The starting design is an 82-residue helical minibinder, modelled with its first two helices against a Campylobacter acyl-CoA thioester hydrolase of the YbgC/YbaW family.

Target sequence: MKIFYYEFIVGEDAIDVNHHANNAHYVIWMQEAANAHSNAVGDLIETNLAQNRTWMVRRHEIDYLGQLFLGDKVRVKTWTQPEKRSCSKRFYEFSKDGAPVASAVTTYVFYDLARGRPIAIPPEIAKLYED

Starting binder: GEEEKARLQLRLAYFFKAIDGLLSRFDGDERTIRAVETLLLYALVTIRQLAAVSSGDLSGYEYDYRFYAAAFARKVREARAQ

A model of the two together, with the target as the first chain:
């Protein structure tokens, strides 16, 4: 499996009234990390959309282990594993100064927009995420 | 840079075009609902990335996002009222 590292700094848009990161904002960071990884391996969103295909999010699961505050530098370790013919799971480990702050999983389904249904992950796309 | 900005703008165009197409043939199917939700999330994240690499006015993209999000909510409400 290919492991990808994404880094960000917690901005004001992520902070709630309690002065720590809003738990819902993790979904945005997860998708930002996923996009960065897909770009790096050549699984380009515009190419898939030109073929009426997209990765569709079916589920997010997030475990909150610690808190993030304004200005924190966060490292996200992310990777994917095929689960079924059409499904792939993306794993995320969020850390600050080497300490875990969250872990998460997204279930993605490869989807044919013209047919309105899941389709098999093409081997040429699956291969991009392999070592 | 200018190449990254252009790529993000191209992606936004693709996202909104895809959403528009799905909404124009919307029948309330759960898979179509999930597809539109995913594309709206992609658009939101892309606007955030564009804001990080551009000092330009993003109000047009923000308007398009809100327009399609509202249109989607209306289509879902209408389908469930049947």
């Amino acid at each position: 499996m290919k492991i990808f590292y994404y880094e960000f700094i917690v901005g004001e848009d992520a902070i709630d009234v309690n002065h720590h990161a809003n738990n819902a904002h993790y979904v945005i960071w997860m998708q930002e990390a996923a996009n960065a990884h897909s770009n790096a391996v050549g699984d380009l969103i515009e190419t898939n959309l030109a073929q009426n295909r997209t990765w569709m999010v079916r589920r997010h699961e997030i475990d909150y282990l610690g808190q993030l505050f304004l200005g924190d530098k966060v490292r996200v370790k992310t990777w994917t594993q095929p689960e079924k013919r059409s499904c792939s799971k993306r794993f995320y480990e969020f850390s600050k100064d080497g300490a875990p702050v969250a872990s998460a999983v997204t279930t993605y389904v490869f989807y044919d927009l013209a047919r309105g249904r899941p389709i098999a992950i093409p081997p040429e796309i699956a291969k991009l995420y392999e070592d | 840079g200018e190449e990254e900005k252009a790529r993000l703008q191209l992606r936004l165009a693709y996202f909104f075009k895809a959403i528009d197409g799905l909404l124009s043939r919307f029948d309330g199917d759960e898979r179509t609902i999930r597809a539109v939700e995913t594309l709206l999330l992609y658009a939101l994240v892309t606007i955030r990335q564009l804001a990080a690499v551009s000092s330009g006015d993003l109000s047009g993209y923000e308007y398009d996002y809100r327009f399609y999000a509202a249109a989607f909510a209306r289509k879902v409400r209408e389908a469930r009222a049947q």

Every structure and binding outcome here is computed, and none has been checked by experiment.

Helix 2 supplies most of the interface. At one end, binder Arg31, Arg34, Ala35 and Thr38 cover a patch formed by target Met56, Tyr111 and Pro118. Further along, binder Leu41, Tyr42, Leu44, Val45 and Arg48 follow the target helix bearing Val27, Ile28, Gln31 and Glu32. From helix 1, binder Arg11, Tyr14 and Phe15 reach the surface around target Glu46 and Leu49. Each round makes swaps in the parent, the best design so far.

Round 1 is L41P + L44F. In helix 2, binder Leu41 rests on target Val27 and Gln31, and binder Leu44 on target Ile28. Carrying these swaps, the binder is predicted to attach far less firmly than the parent. No reliable bound arrangement emerges. Proline lacks the backbone hydrogen that a helix needs, so it may distort helix 2, though the bulkier phenylalanine could contribute.

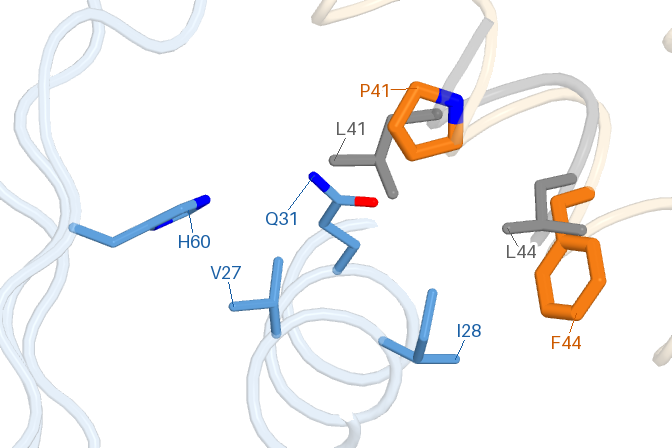
L41P + L44F near target Val27, Ile28, Gln31 and His60, with old side chains gray, new ones orange and target residues blue. Throughout, dashed lines are the polar contacts of just the one model drawn; the text follows the consensus of the predictions, so the two can differ.

Round 2 tries L39Y + R48N. Binder Leu39 grazes target Leu49 and Thr54, while binder Arg48 forms salt bridges with target Asp13 and Glu32 and leans on Ile28. Think of this pair as a large downgrade to predicted binding. The binder's placement becomes uncertain. A short, neutral asparagine cannot replace those salt bridges, which is a likely cause.

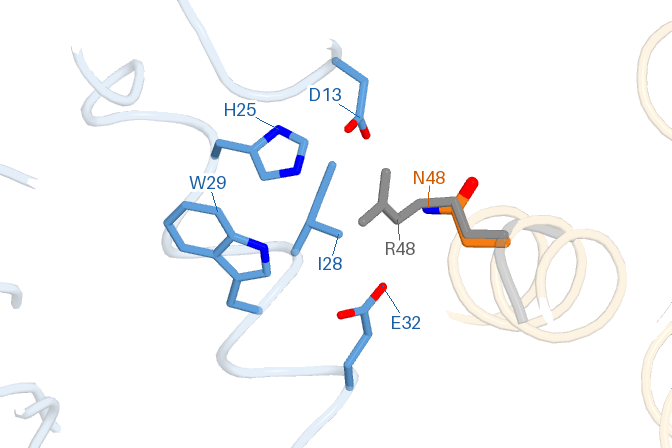
R48N, overlaid on the parent's pose, with target Asp13, His25, Ile28, Trp29 and Glu32.

Round 3 brings T38F + V45T. Binder Thr38 touches target Met56 and hydrogen-bonds to the Val57 backbone, and binder Val45 lies against target Gln31 and Glu32. This variant's binding is computed to be far weaker than the parent's, with no dependable pose. Phenylalanine removes a hydroxyl and adds bulk, while threonine makes a packing surface more polar; either could be responsible.

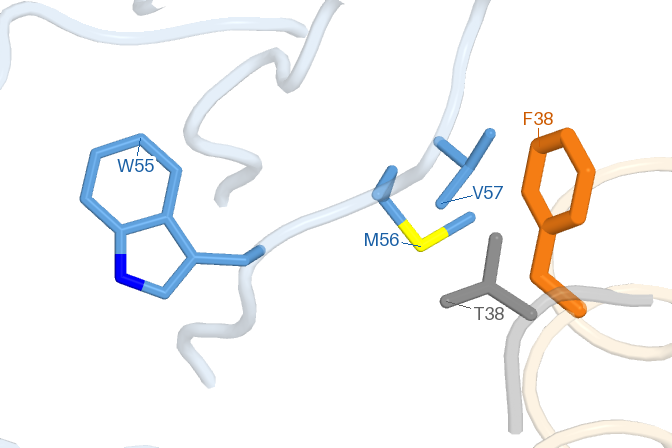
T38F beside target Trp55, Met56 and Val57.

Round 4 makes L8Y + L22V in helix 1. Binder Leu8 has no lasting contact with the target, and binder Leu22 only brushes target Leu113. For this variant, the modelled interface binds better, and it becomes the parent. Binder Tyr8 and Val22 engage the target no more than their predecessors, so the contacts do not explain the gain.

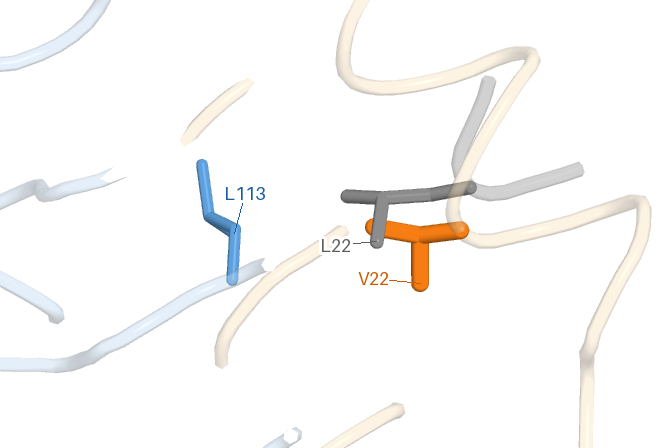
L22V beside target Leu113.

Round 5 tests R25D + L41S. Binder Arg25 hydrogen-bonds to the backbone of target Leu113, and binder Leu41 covers target Val27 and Gln31. With these swaps, the binder is expected to hold less firmly. Binder Asp25 loses the backbone bond, while Ser41 hydrogen-bonds to target Gln31 but leaves Val27. Binder Leu44 also comes off target Ile28, although binder Leu39 settles onto target Thr54. The new contacts apparently fail to repay the lost ones.

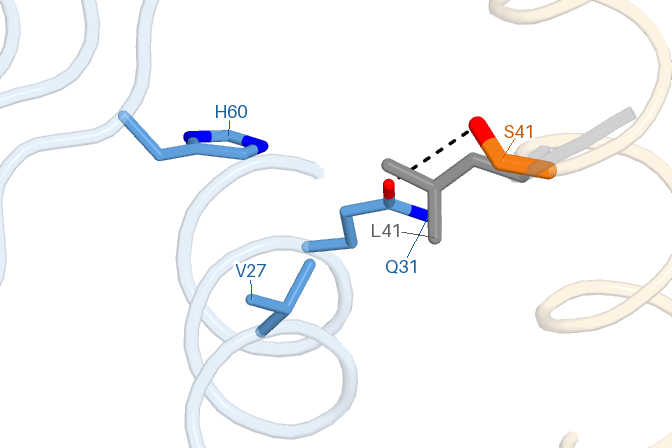
L41S with target Val27, Gln31 and His60.

Round 6 combines L41Q + R48N, changing the binder leucine over target Val27 and the arginine paired with target Asp13 and Glu32. Regard this as a steep predicted downgrade. No trustworthy pose results, plausibly because nonpolar packing and charge pairing are disturbed together.

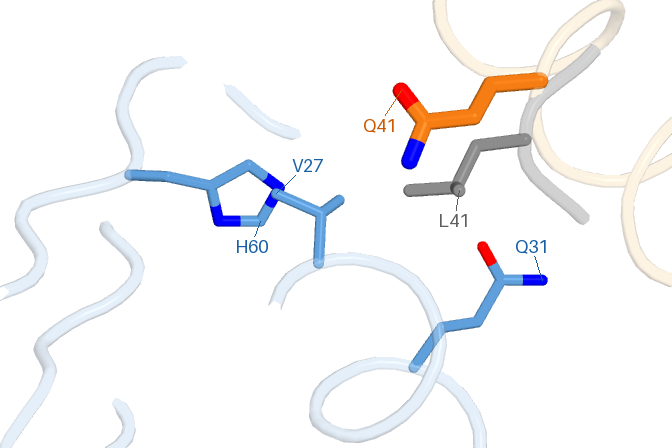
L41Q with target Val27, Gln31 and His60.

Round 7 is R7K + V45G. Binder Arg7 skims target Glu46, while binder Val45 in this parent sits among target Ile28, Gln31 and Glu32. Assessed against the parent, the variant's predicted binding is much weaker, and its position is unresolved. Glycine is the likelier culprit, since it removes the side chain and tends to loosen a helix, whereas lysine preserves the charge.

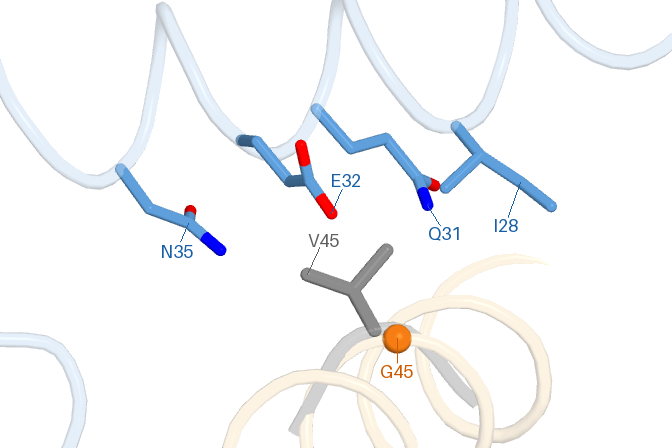
V45G among target Ile28, Gln31, Glu32 and Asn35.

Round 8 introduces R31F + Y42N. Binder Arg31 lies on target Tyr111 and Pro118; binder Tyr42 touches target Gln31 and hydrogen-bonds to the Trp55 backbone. Here the interface is predicted to bind far better, and both swaps pass into the parent. Binder Phe31 keeps the arginine's partners and adds target Met56. Binder Asn42 gives up the backbone bond but stays against target Gln31, hydrogen-bonding to it and to Asn35. A ring suits a largely nonpolar patch and an amide suits neighbouring amides, but their contributions cannot be separated here.

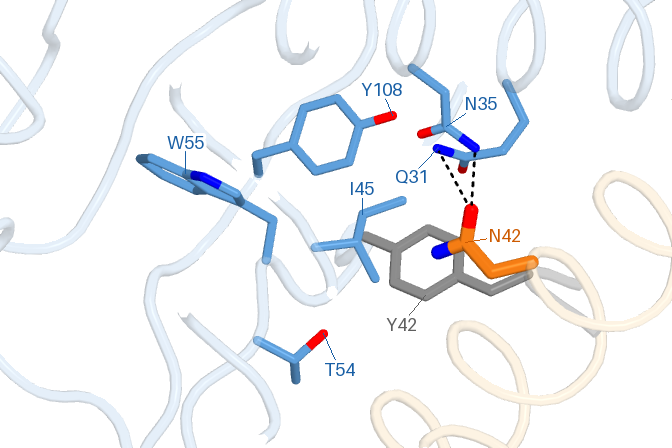
Y42N with target Gln31, Asn35, Ile45, Thr54, Trp55 and Tyr108.

Round 9 tries Y14N + F15I. Binder Tyr14 spans target Glu46, Leu49 and Ala50, and binder Phe15 meets target Ile45 and Leu49. Carrying this pair, the binder is predicted to attach about as firmly, so the parent stays. Binder Asn14 retains only target Glu46, while binder Ile15 keeps the old partners. Binder Leu10 leaves target Glu46, but binder Ala18 reaches target Leu49 and binder Thr32 hydrogen-bonds to target Tyr111, perhaps balancing the losses.

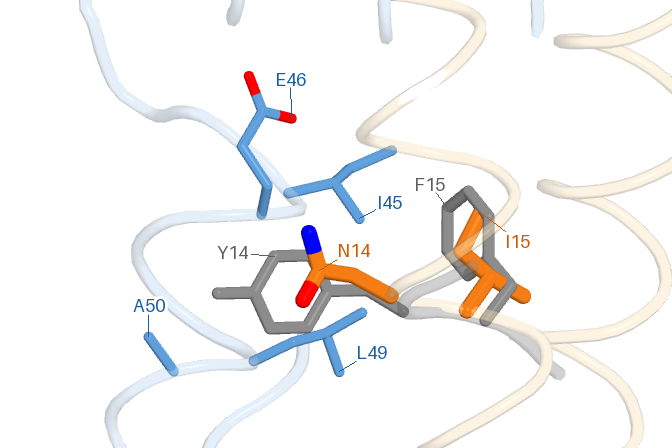
Y14N + F15I facing target Ile45, Glu46, Leu49 and Ala50.

Round 10 makes V22W + N42Q. Binder Val22 just reaches target Leu113, and binder Asn42 bonds with target Gln31 and Asn35. Think of these swaps as a major downgrade to modelled binding. Binder Trp22 now presses on target Leu113 and binder Phe31 gains target Gly116, but binder Gln42 loses the hydrogen bond to target Gln31. Binder Leu10, Tyr14 and Arg25 also lose target Glu46, Ala50 and Leu113, respectively. The tryptophan may displace helix 1, and the longer amide may fit less well.

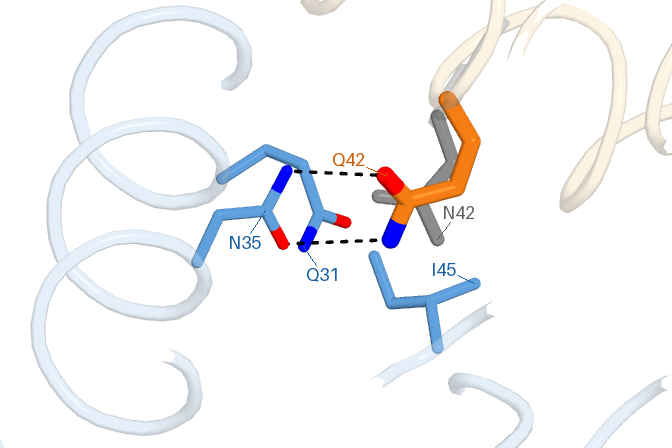
N42Q near target Gln31, Asn35 and Ile45.

Round 11 pairs R34K + L41P. Binder Arg34 leans on target Met56, and binder Leu41 on target Val27 and Gln31. This variant's computed binding falls far below the parent's, with no credible pose. Both variants with proline at binder position 41 behave this way, consistent with a disrupted helix.

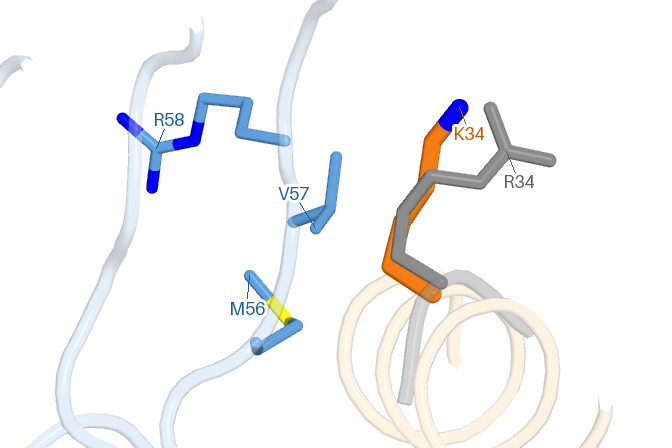
R34K beside target Met56, Val57 and Arg58.

Round 12 tests Y14L + T32Q. Binder Tyr14 covers target Glu46, Leu49 and Ala50, while binder Thr32 grazes target Tyr111. For this variant, the predicted interface binds better, making it the parent. Binder Leu14 keeps target Glu46 and Leu49, binder Gln32 remains marginal, and binder Val45 picks up target Ile28. Both new residues favor helices more than the old ones, which may matter more than these modest contact changes.

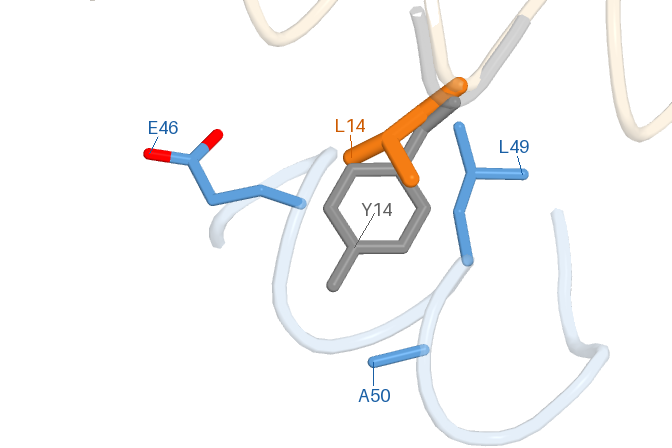
Y14L against target Glu46, Leu49 and Ala50.

Round 13 is R7Y + R11A. Binder Arg7 lightly touches target Asn39 and Glu46. Binder Arg11 hydrogen-bonds to target Asn39, lies along Ile45 and forms a salt bridge with Glu46. So altered, the binder is expected to attach much less firmly. Binder Tyr7 packs against and hydrogen-bonds to target Asn39, but binder Ala11 scarcely reaches target Ile45, and binder Ala35 leaves target Met56. The tyrosine probably cannot make up for the missing salt bridge and packing.

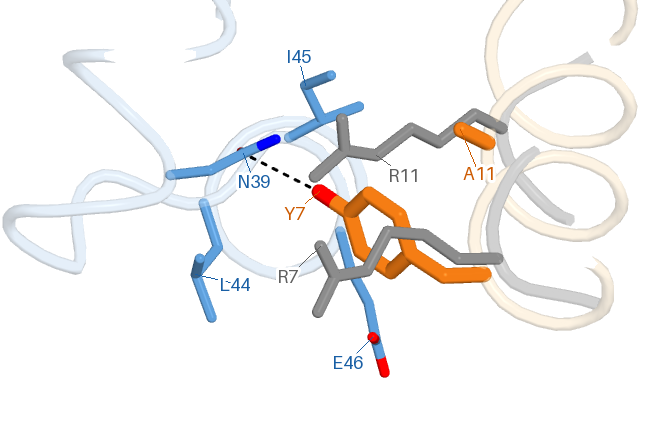
R7Y + R11A with target Asn39, Leu44, Ile45 and Glu46.

Round 14 brings F31D + D64Y. Binder Phe31 sits on target Met56, Tyr111 and Pro118, while binder Asp64, in helix 3, has no regular target partner. Consider the pair roughly neutral for predicted binding; the parent is kept. Binder Asp31 still meets target Met56 and Tyr111, though not Pro118. This suggests that the ring is dispensable, unless binder Tyr64 compensates indirectly.

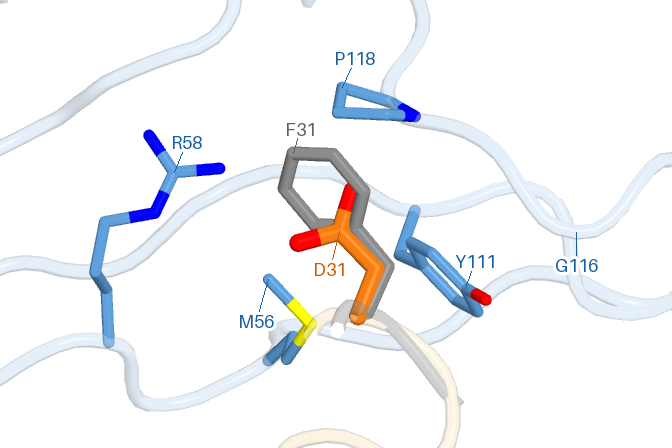
F31D with target Met56, Arg58, Tyr111, Gly116 and Pro118.

Round 15 tries F31Y + L41A, changing that same binder phenylalanine and the leucine over target Val27 and Gln31. The variant's binding is predicted to be far weaker than the parent's. Binder Tyr31 preserves the ring's contacts, but Ala41 hardly reaches target Gln31. Binder Asn42 loses its packing on target Gln31 and its bond to Asn35, and binder Val45 leaves target Ile28. The leucine therefore seems to help seat its neighbours as well.

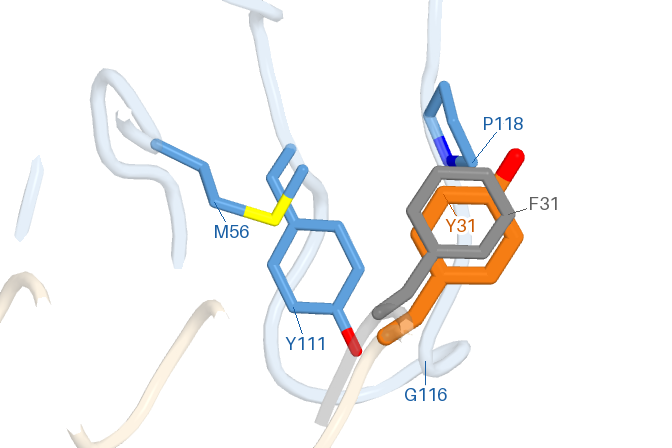
F31Y with target Met56, Tyr111, Gly116 and Pro118.

Round 16 makes T38V + N42L. Binder Thr38 hydrogen-bonds to the backbone of target Val57, and binder Asn42 to target Gln31 and Asn35. For this variant, the computed interface binds far worse, and no settled pose appears. The replacements are similar in size to the originals, but their side chains cannot hydrogen-bond, so they may leave polar target groups unsatisfied.

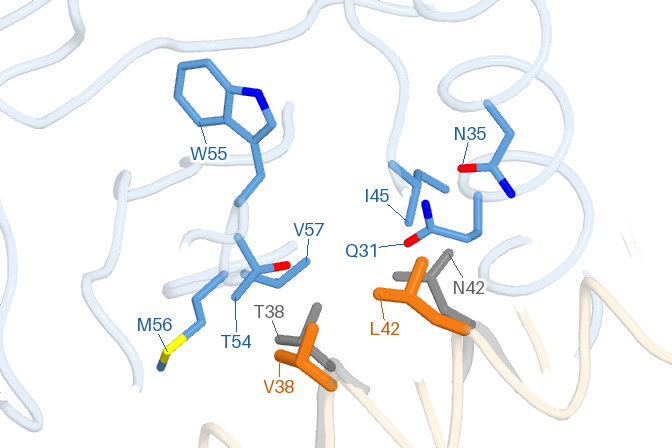
T38V + N42L among target Gln31, Asn35, Ile45, Thr54, Trp55, Met56 and Val57.

Round 17 tests R11L + D29L. Binder Arg11 engages target Asn39, Ile45 and Glu46, while Asp29, in a binder loop, brushes target Gly116. Carrying both leucines, the binder is predicted to hold far less firmly and cannot be placed reliably. Loss of the arginine's polar contacts is again a plausible cause, though the loop may also suffer.

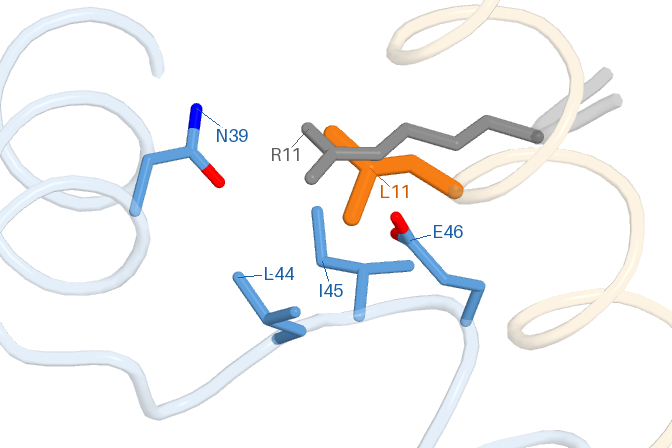
R11L, overlaid on the parent's pose, with target Asn39, Leu44, Ile45 and Glu46.

Round 18 is A51K + F67K. Neither binder Ala51 in helix 2 nor Phe67 in helix 3 consistently touches the target. Think of this as a neutral change for predicted binding, leaving the parent in place. The lysines also stay clear of the target, which probably explains the tolerance.

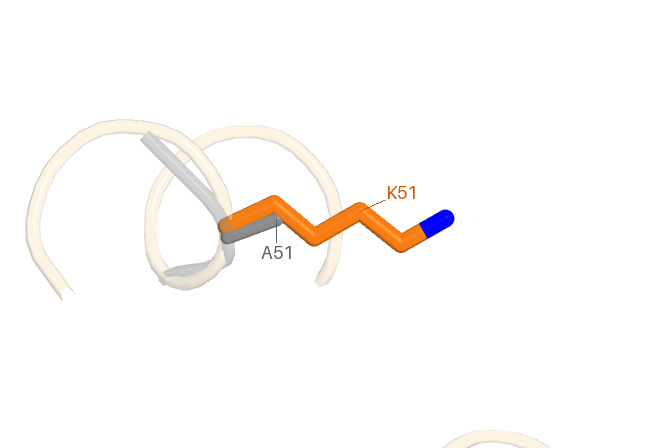
A51K, with no target residue near enough to draw.

Round 19 combines L10F + F31L. Binder Leu10 rests on target Glu46, and binder Phe31 on target Met56, Tyr111 and Pro118. The modelled interface binds about as well as the parent's, and the swaps are not kept. Both new side chains retain the old partners, although binder Val45 loses target Ile28. These sites appear to accept either nonpolar shape.

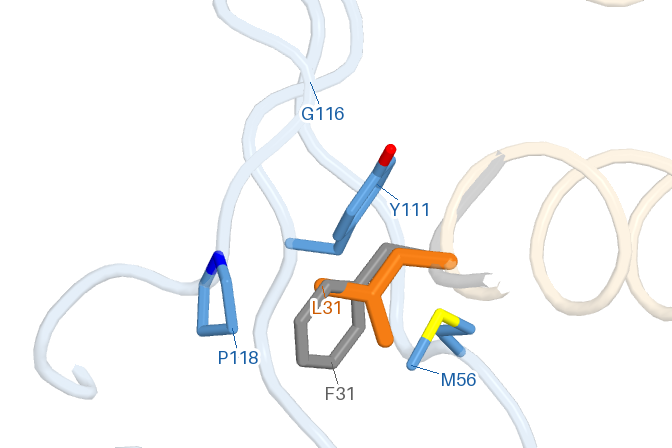
F31L with target Met56, Tyr111, Gly116 and Pro118.

The best design overall comes from round 12 and carries L8Y + Y14L + L22V + R31F + T32Q + Y42N. Its predicted binding is far better than that of the start, and its interface is modelled with confidence.

Final binder: GEEEKARYQLRLALFFKAIDGVLSRFDGDEFQIRAVETLLLNALVTIRQLAAVSSGDLSGYEYDYRFYAAAFARKVREARAQ

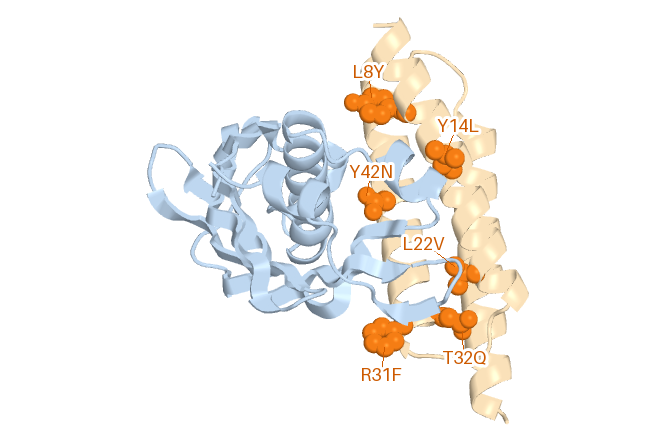
The whole final complex, with the target pale blue, the binder pale orange and side chains that differ from the start as orange spheres.

Because the swaps come in pairs, the preferences of single positions are inferences. The predictions favor an unbroken helix 2 that mixes nonpolar packing with well-placed polar groups. Binder Leu41 and Val45 supply the packing against target Val27, Ile28, Gln31 and Glu32. Binder Thr38 offers a hydroxyl to the backbone of target Val57, binder Asn42 a short amide to target Gln31 and Asn35, and binder Arg48 a positive charge to target Asp13 and Glu32.

On helix 1, they favor binder Arg11 between target Asn39 and Glu46, binder Leu14 and Phe15 over target Leu49, and possibly binder Arg25 at the backbone of target Leu113. Binder positions 14 and 15 allow some variation, as does position 31, where phenylalanine, leucine and aspartate appear in comparably ranked designs. The predictions argue against proline or glycine in the contact stretch of helix 2, a small or polar residue at binder position 41, nonpolar replacements at 38 and 42, added bulk at 22 and 42 together, and removal of the arginine at 11 or 48.